# Redesigning an antibody against a Labrys DUF982 protein

The target, a DUF982 domain-containing protein from Labrys (possibly just one domain): MHVHIWSSPVRLKNGAGQPRIIATTEEAANFLLLNWPIETGEKFVEARRACLDVVNGIRPPDDARQAFIDACEEAGLSVVS

The starting antibody Fv: VH: QVQLQESGPGLVAPSQSLSITCTVSGFFNDFSADNWVRQPPGKGLEWLGMILFFNGPAYNSALKSRLSISKDNSKSQVFLKMNSLHTDDTARYYCARHTPIEKGYWGQGTTVTVSS VL: DIVLTQSPASLSASVGETVTITCRASGNVGSDLAWYQQKQGKSPQLLVYYAEHLADGVPSRFSGSGSGTQYSLKINSLQPDDFGSYYCQHYNGVTTFGGGTKLEIK

Folding the sequences together gives this model.
């Protein structure tokens, strides 16, 4: 099956450990589902929508990448480029 | 109102297979992780596996060779199959659903007894 | 595989006391740790996720804390309804439960 790979990965600071690497829309969606620290937020809603739209072929993969970054900033997660 | 309900066979003979169906309703339309957990009488919780919205299932490594988890989105059902049953597989079996905004909802569980 | 070690395995306390239950992970779980309460004969109920976030409807006298490999659940001003079993769970990768802590009324 095809995964929706991003032009470059997003790296998230993971406490004292190695950065968490998110490189695909599917990985981002699973992170939003399993590992998200808040239940509200406009960027959280948009990130979930963008991931679904990308998987359904409506939007390009990097739209979900940007929406995911925006949601991380809203949730206070540290993106390390 | 959110509901999860497990439906299973009750009594199963050793060496046979277990099949349990979880019927889910009332969740906001979103991606989900669906989990199977068991609890032997008087003992703690043991995670069996889960099925994710985008990925295939993940399993407890100790049980992986005997487990199969699948779903039918059109019926809002999640399925657990466990092969080669042993009496130690006697437990209450739960399904649980987690979505980004509706976290940690469990069914009542169904008891499965593995006995001759 | 990550192993979660809960302590104590059981504990007795009086109404109004404050108790702390701990969960030690064999590796870094990145704050992907939840706490569940299970009363006798009932399904588990989510108390805390992401180490510190209270689930909907959970009283503020419950609190979670910790990071990396060390996590705690604290229950302030114990109420009669709080007696039962408590489990930690990690979900960073393949998930597991701790062995449980039984909290009994003194």
């Amino acid at each position: 099956m095809h995964v929706h790979i991003w032009s470059s990965p997003v790296r998230l600071k993971n406490g004292a450990g190695q950065p968490r690497i998110i490189a695909t829309t599917e990985e981002a969606a699973n992170f939003l589902l399993l590992n998200w620290p808040i239940e509200t937020g406009e960027k959280f809603v948009e990130a979930r929508r963008a991931c679904l739209d990308v998987v359904n072929g409506i939007r390009p993969p990097d739209d979900a990448r940007q929406a995911f970054i925006d949601a991380c900033e809203e949730a206070g997660l540290s993106v390390v480029s | 109102q959110v509901q999860l309900q497990e439906s299973g066979p009750g009594l199963v003979a050793p060496s046979q297979s277990l099949s349990i169906t979880c019927t889910v309703s009332g969740f906001f339309n979103d991606f989900s992780a669906d989990n199977w957990v068991r609890q032997p009488p008087g003992k703690g919780l043991e995670w069996l596996g889960m099925i994710l919205f985008f990925n295939g299932p993940a399993y407890n490594s100790a049980l992986k060779s005997r487990l199969s988890i699948s779903k039918d989105n059109s019926k809002s059902q999640v399925f657990l199959k466990m092969n080669s049953l042993h009496t130690d597989d006697t437990a209450r079996y739960y399904c649980a659903r987690h979505t980004p905004i509706e976290k940690g909802y469990w069914g009542q569980g169904t008891t499965v007894t593995v006995s001759s | 595989d990550i192993v979660l070690t809960q302590s104590p395995a059981s504990l007795s306390a009086s109404v109004g006391e404050t108790v702390t239950i701990t969960c030690r992970a064999s590796g870094n779980v990145g704050s992907d740790l939840a706490w569940y309460q299970q009363k006798q004969g009932k399904s588990p109920q989510l108390l805390v996720y992401y180490a510190e976030h209270l689930a909907d409807g959970v009283p503020s006298r419950f609190s979670g804390s910790g990071s990396g490999t060390q996590y705690s659940l604290k229950i302030n001003s114990l109420q009669p309804d709080d007696f039962g079993s408590y489990y930690c769970q990690h979900y960073n990768g393949v998930t597991t439960f701790g062995g449980g802590t039984k909290l009994e009324i003194k």

The site is largely helical. Target A29, L32, L33, L34, F44, L52 and V55 offer hydrophobic surface, alongside polar E26, N30 and R48 and loop residues M1, N35 and E39. Numbering runs sequentially along each chain, without an antibody scheme.

All structures and outcomes here are a model's predictions, plausible but untested by experiment.

## Round 1: heavy-chain F31Y; light-chain G30P, Y49H, Y91D

Is this variant predicted to be better, worse or tied with the starting design?

Result: Far worse. Heavy-chain F31 originally nestles against target A29, L33, R48 and L52, while light-chain Y49 hydrogen-bonds to target E39 and Y91 rests on target L34. The variant cannot be placed reliably, but adding a hydroxyl and a charge beside leucines may be costly.

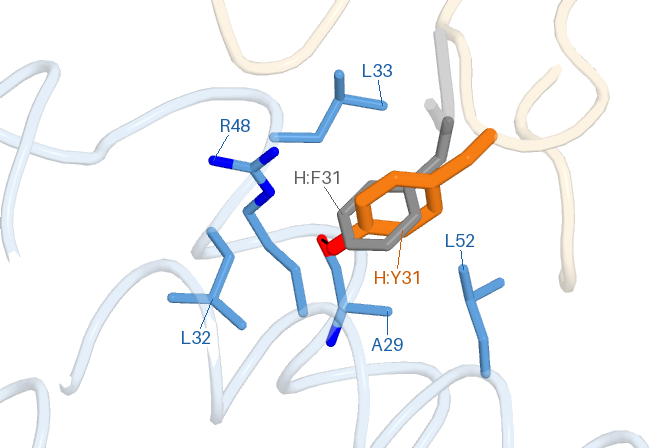
Heavy-chain F31Y near target A29, L33, R48 and L52, with the old side chain gray, the new one orange and target residues blue. The close-ups each come from a single predicted structure, whose polar contacts are dashed; the text goes by what most predictions agree on, which may be fewer bonds.

## Round 2: heavy-chain A33P; light-chain D32V

Does predicted binding improve on the best design so far?

Result: No, it falls sharply, leaving no dependable structure. Valine cannot reproduce light-chain D32's hydrogen bond to target N35, and proline may strain CDR-H1 where A33 grazes target L33 and L34.

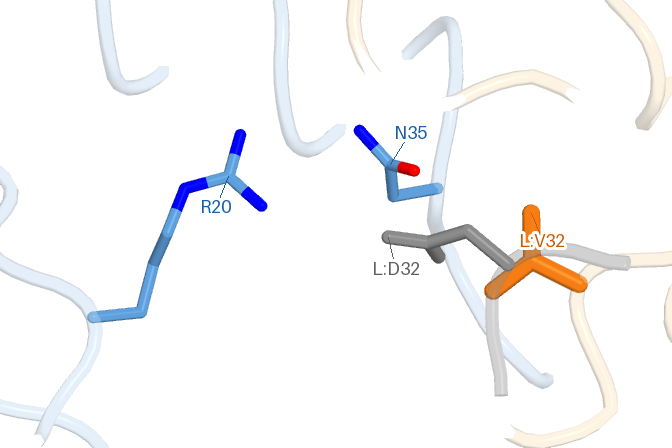
Light-chain D32V near target R20 and N35.

## Round 3: heavy-chain E102H; light-chain D32Y

Would a colleague be right to expect weaker binding?

Result: No, predicted binding is comparable, and neither substitution is kept. Light-chain Y32 hydrogen-bonds to target N35's backbone, and light-chain N92 also bonds to N35. Lost light-chain contacts, including Y91 against target L34, may offset this. Heavy-chain 102 makes no lasting contact either way.

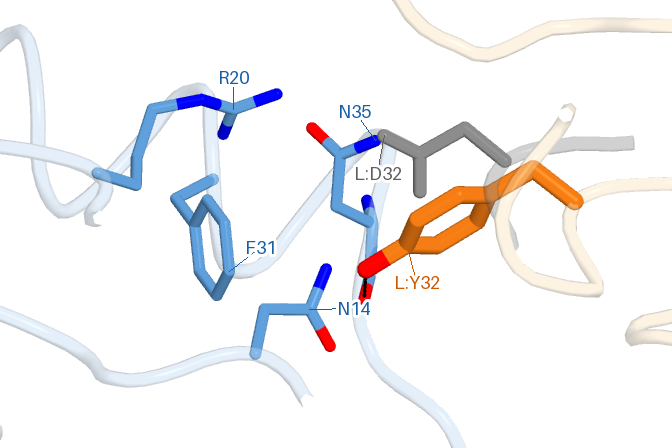
Light-chain D32Y near target N14, R20, F31 and N35.

## Round 4: heavy-chain N55P; light-chain Y49D

Better, worse or a tie in the model?

Result: Worse, with an uncertain binding position. Proline removes the heavy-chain amide that hydrogen-bonds to target N30. Light-chain D49 puts an acid where tyrosine bonded to target E39, inviting repulsion.

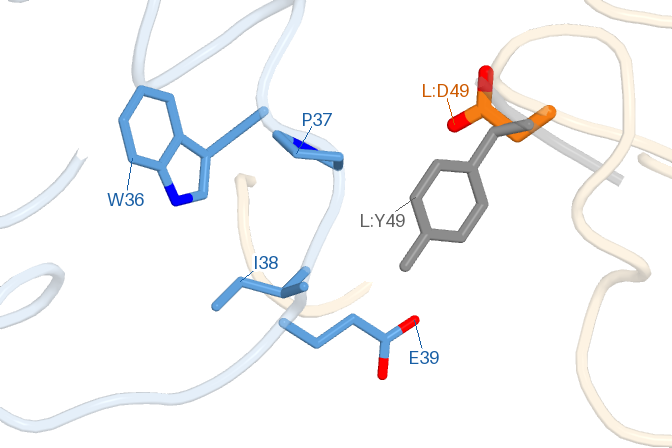
Light-chain Y49D near target P37 and E39.

## Round 5: heavy-chain S32A, H98I, I101V, K103F

Do these substitutions strengthen predicted binding?

Result: No, it drops steeply, and no clear complex emerges. In CDR-H3, H98 gives up its hydrogen bond to target L33's backbone, and K103 loses its positive charge beside target E39. S32 and I101 only skim the target. The cause remains unresolved.

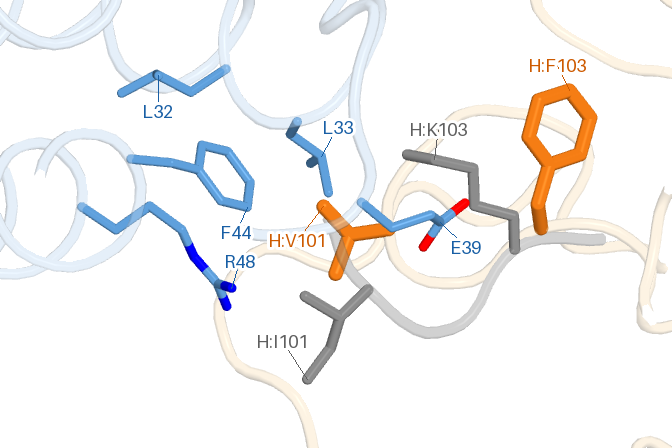
Heavy-chain I101V and K103F near target L33, E39, F44 and R48.

## Round 6: light-chain Y49R, Y50E

A colleague expects a poorer binder. Does the model agree?

Result: No, it predicts similar binding, so the starting design stays. Light-chain R49 replaces tyrosine's hydrogen bond with a salt bridge to target E39. However, light-chain E50 loses the ring's packing against target N35 and P37, perhaps cancelling any gain.

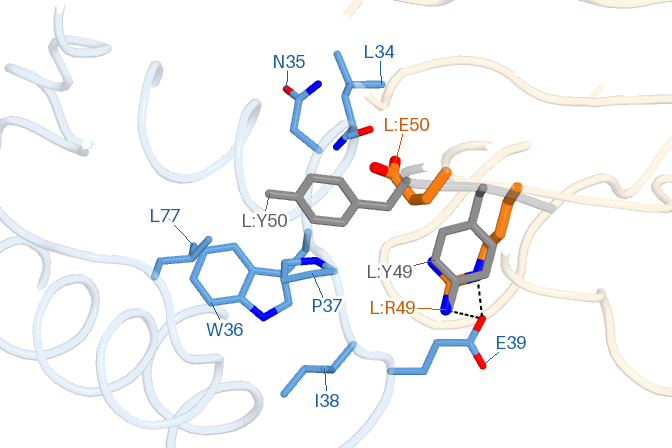
Light-chain Y49R and Y50E near target N35, P37 and E39.

## Round 7: heavy-chain F54P; light-chain D32L, D56L, Y91F

How does the model rate this one: better, worse or tied?

Result: Worse, with no trustworthy pose. Proline removes the CDR-H2 ring covering target E26, A29 and V55, and light-chain L32 cannot match aspartate's bond to target N35. These losses may outweigh removing light-chain D56's unfavorable charge near target E39.

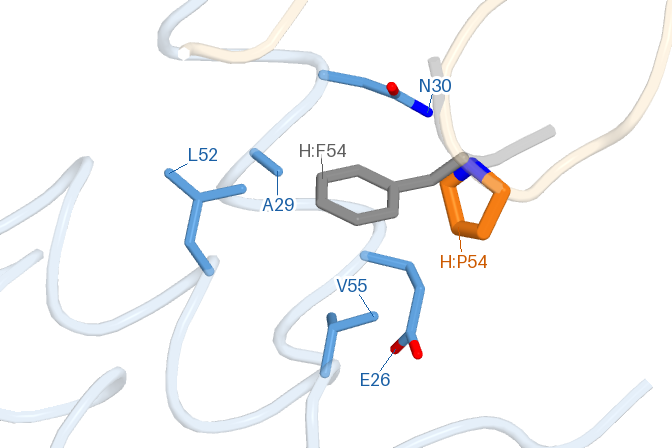
Heavy-chain F54P near target E26, A29 and V55.

## Round 8: heavy-chain G56E, H98I, E102H; light-chain N92D

Is binding predicted to improve?

Result: Yes, and all four substitutions enter the best design so far. Heavy-chain I98 trades histidine's backbone hydrogen bond for hydrophobic packing on target L34, which heavy-chain M50 now also touches. The other new side chains make only glancing contacts. Heavy-chain D30's salt bridge to target R48 and N55's bond to target N30 disappear.

Better packing may compensate, but H98I also appeared in round 5, and no substitution earns the credit alone.

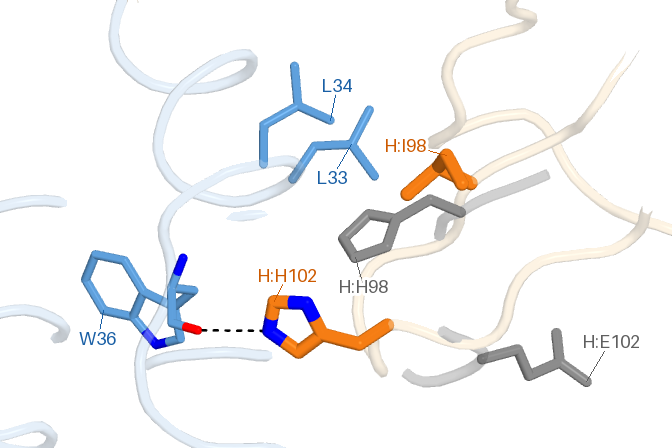
Heavy-chain H98I and E102H near target L33, L34 and W36.

## Round 9: heavy-chain A33K; light-chain G30H

Is a colleague right to predict a loss against the best design so far?

Result: Yes, a large predicted loss, without a reliable structure. Heavy-chain A33 just reaches target L33, and light-chain G30 brushes target N14. Both small residues have now been replaced twice in losing combinations, hinting at limited room or backbone constraints.

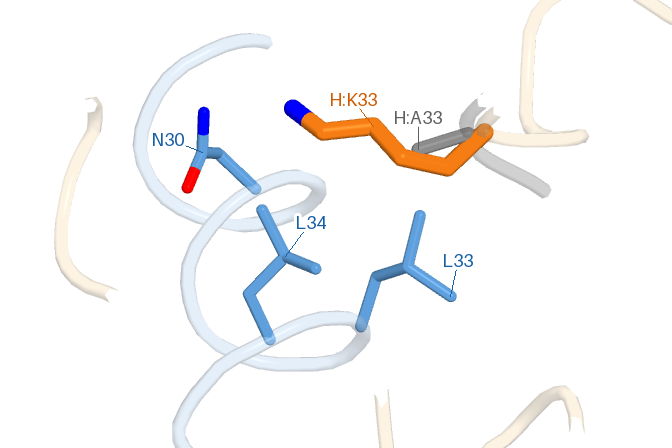
Heavy-chain A33K, overlaid on the earlier design's pose, near target N30, L33 and L34.

## Round 10: heavy-chain F54W, N55I

Which label fits the prediction: better, worse or tie?

Result: Worse, by a wide margin, and the pose is uncertain. Heavy-chain F54 lies against target E26 and A29, where tryptophan may fit poorly. N55 no longer has a steady contact to lose, although isoleucine could disturb the loop.

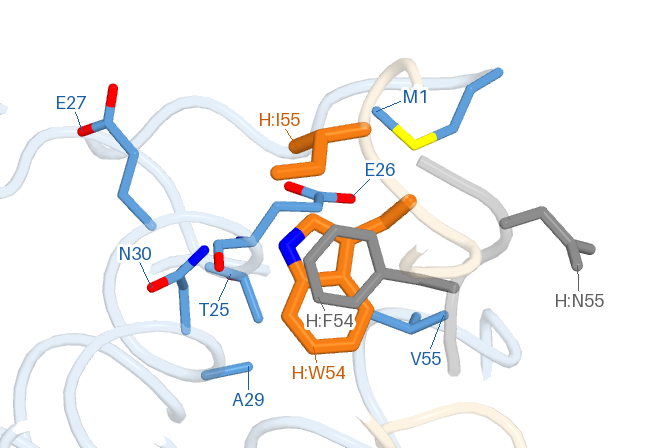
Heavy-chain F54W and N55I, overlaid on the earlier design's pose, near target E26, A29 and N30.

## Round 11: heavy-chain D30Q, F31E; light-chain N28L, Y50F

Does modelled binding get stronger?

Result: No, it gets much weaker, with no convincing placement. Heavy-chain F31 fills the patch formed by target A29, L32, L33, R48 and L52, where burying glutamate would probably be expensive despite the arginine. Heavy-chain D30 and light-chain N28 were peripheral, while light-chain Y50 rested on target P37.

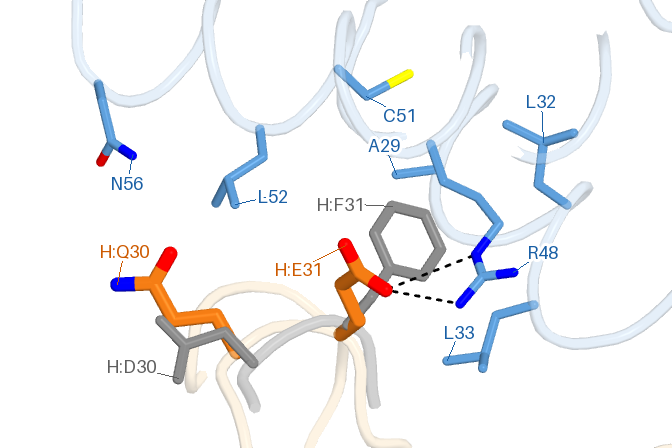
Heavy-chain F31E and D30Q near target L32, L33, R48 and L52.

## Round 12: heavy-chain F31S; light-chain D92N

A colleague suspects weaker binding. Is that the prediction?

Result: Yes, far weaker, and the model cannot settle on a complex. Light-chain D92N undoes an earlier substitution that only grazes target R20. The likelier cause is heavy-chain S31, which seems too small and polar for the target's leucine-rich patch.

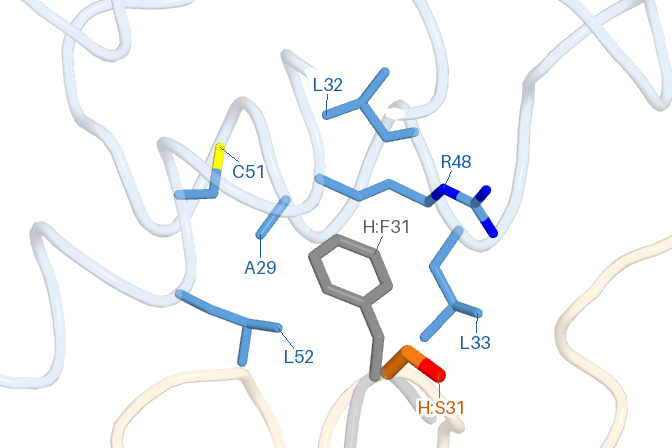
Heavy-chain F31S, overlaid on the earlier design's pose, near target A29, L32, L33 and L52.

## Round 13: heavy-chain F54H, I98W

Is the computed outcome better, worse or a tie?

Result: Worse. Heavy-chain H54 touches target M1 and E26 and hydrogen-bonds to target N30, but leaves A29. Heavy-chain W98 still meets target L34. The contacts do not clearly explain the decline.

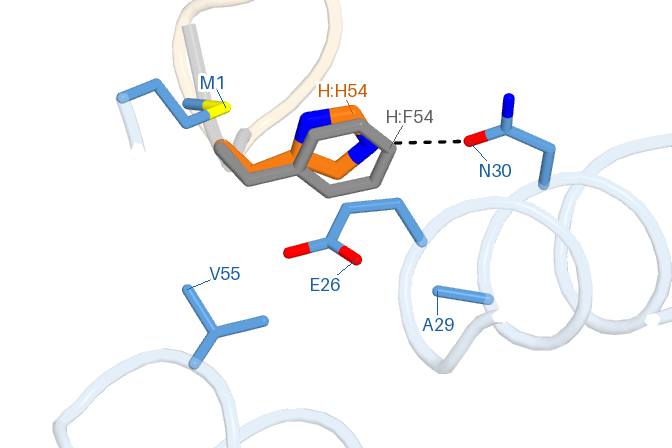
Heavy-chain F54H near target M1, E26, A29 and N30.

## Round 14: heavy-chain L52V, F54D, P100D; light-chain Y49V

Does this set improve predicted binding?

Result: No, it declines, and the antibody shifts. Heavy-chain D54 loses phenylalanine's contacts, V52 retreats from target N30, and D100 gives up proline's snug fit against target L33, F44 and R48. Light-chain V49 no longer engages target E39. The combined loss of packing probably explains the drop.

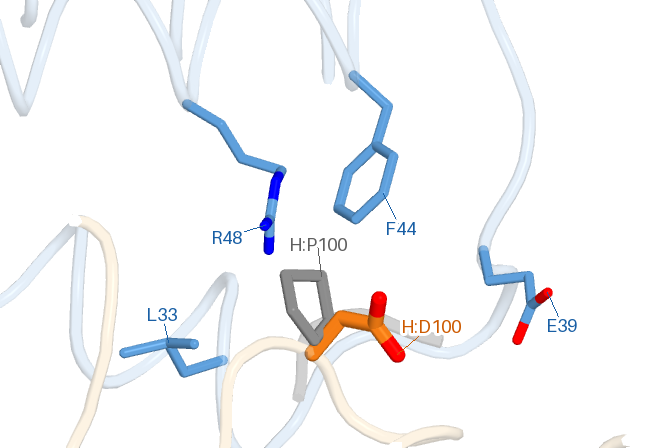
Heavy-chain P100D near target L33, F44 and R48.

## Round 15: heavy-chain F31L; light-chain Y50F

Would a colleague be right to expect poorer binding here?

Result: No, predicted binding is much stronger, and both substitutions are kept. Heavy-chain L31 touches the same target residues as phenylalanine, and neighboring D30 regains its salt bridge to target R48. Light-chain F50 loses tyrosine's contact with target P37, and some CDR-H2 packing goes too. Leucine may seat CDR-H1 better, though its effect is not isolated.

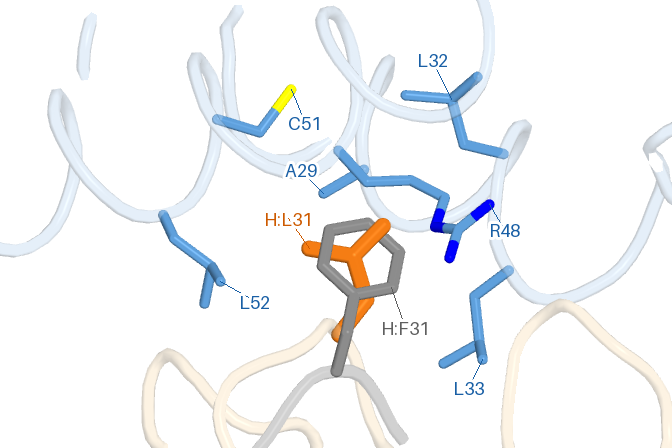
Heavy-chain F31L near target A29, L32, L33, R48 and L52.

## Round 16: heavy-chain L31F, I101P

Better, worse or tied with the best design so far, by prediction?

Result: Worse. Heavy-chain P101 gains packing on target E39, and restored F31 brings back the CDR-H2 packing, but D30's salt bridge to target R48 vanishes again. This supports leucine at 31, although proline could also be responsible.

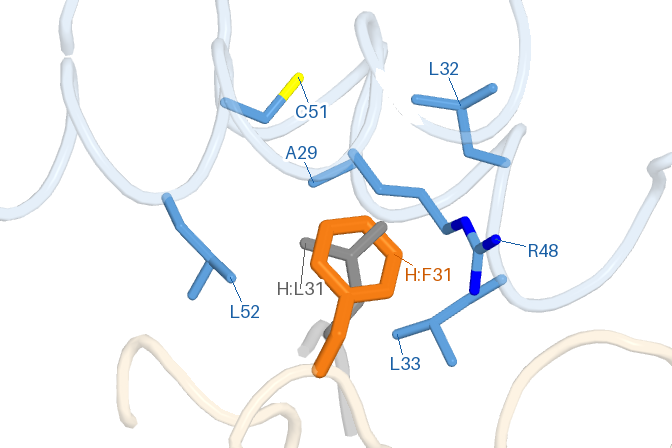
Heavy-chain L31F near target A29, L32, L33, R48 and L52.

## The final design

Round 15 gives the overall best, predicted to bind far better than the start, with a confidently modelled interface. It carries heavy-chain F31L, G56E, H98I and E102H, plus light-chain Y50F and N92D.

Its sequences: VH: QVQLQESGPGLVAPSQSLSITCTVSGFFNDLSADNWVRQPPGKGLEWLGMILFFNEPAYNSALKSRLSISKDNSKSQVFLKMNSLHTDDTARYYCARITPIHKGYWGQGTTVTVSS VL: DIVLTQSPASLSASVGETVTITCRASGNVGSDLAWYQQKQGKSPQLLVYFAEHLADGVPSRFSGSGSGTQYSLKINSLQPDDFGSYYCQHYDGVTTFGGGTKLEIK

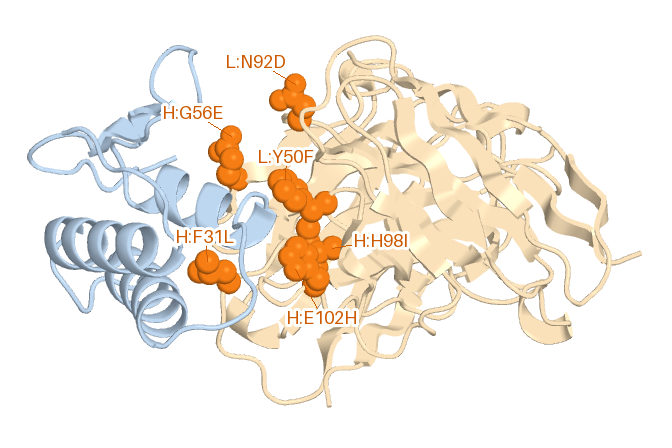
The final complex, with the target pale blue, the binder pale orange and side chains that differ from the start as orange spheres.

## What this target wants

The predictions favor a hydrophobic core with polar partners around it. Heavy-chain 31 suits a nonpolar side chain, apparently leucine, against target A29, L32, L33, R48 and L52. Heavy-chain F53 and F54 extend the coverage to target V55, P100 fits against target L33 and F44, and light-chain Y91 covers target L34. At the rim, the model favors an acid at heavy-chain 30 for target R48 and a hydrogen-bond donor at light-chain 49 for target E39.

Substitutions to avoid, judging from combinations that lost in prediction, include polar residues at heavy-chain 31, replacements for heavy-chain F54, A33 or P100, and an acid facing target E39.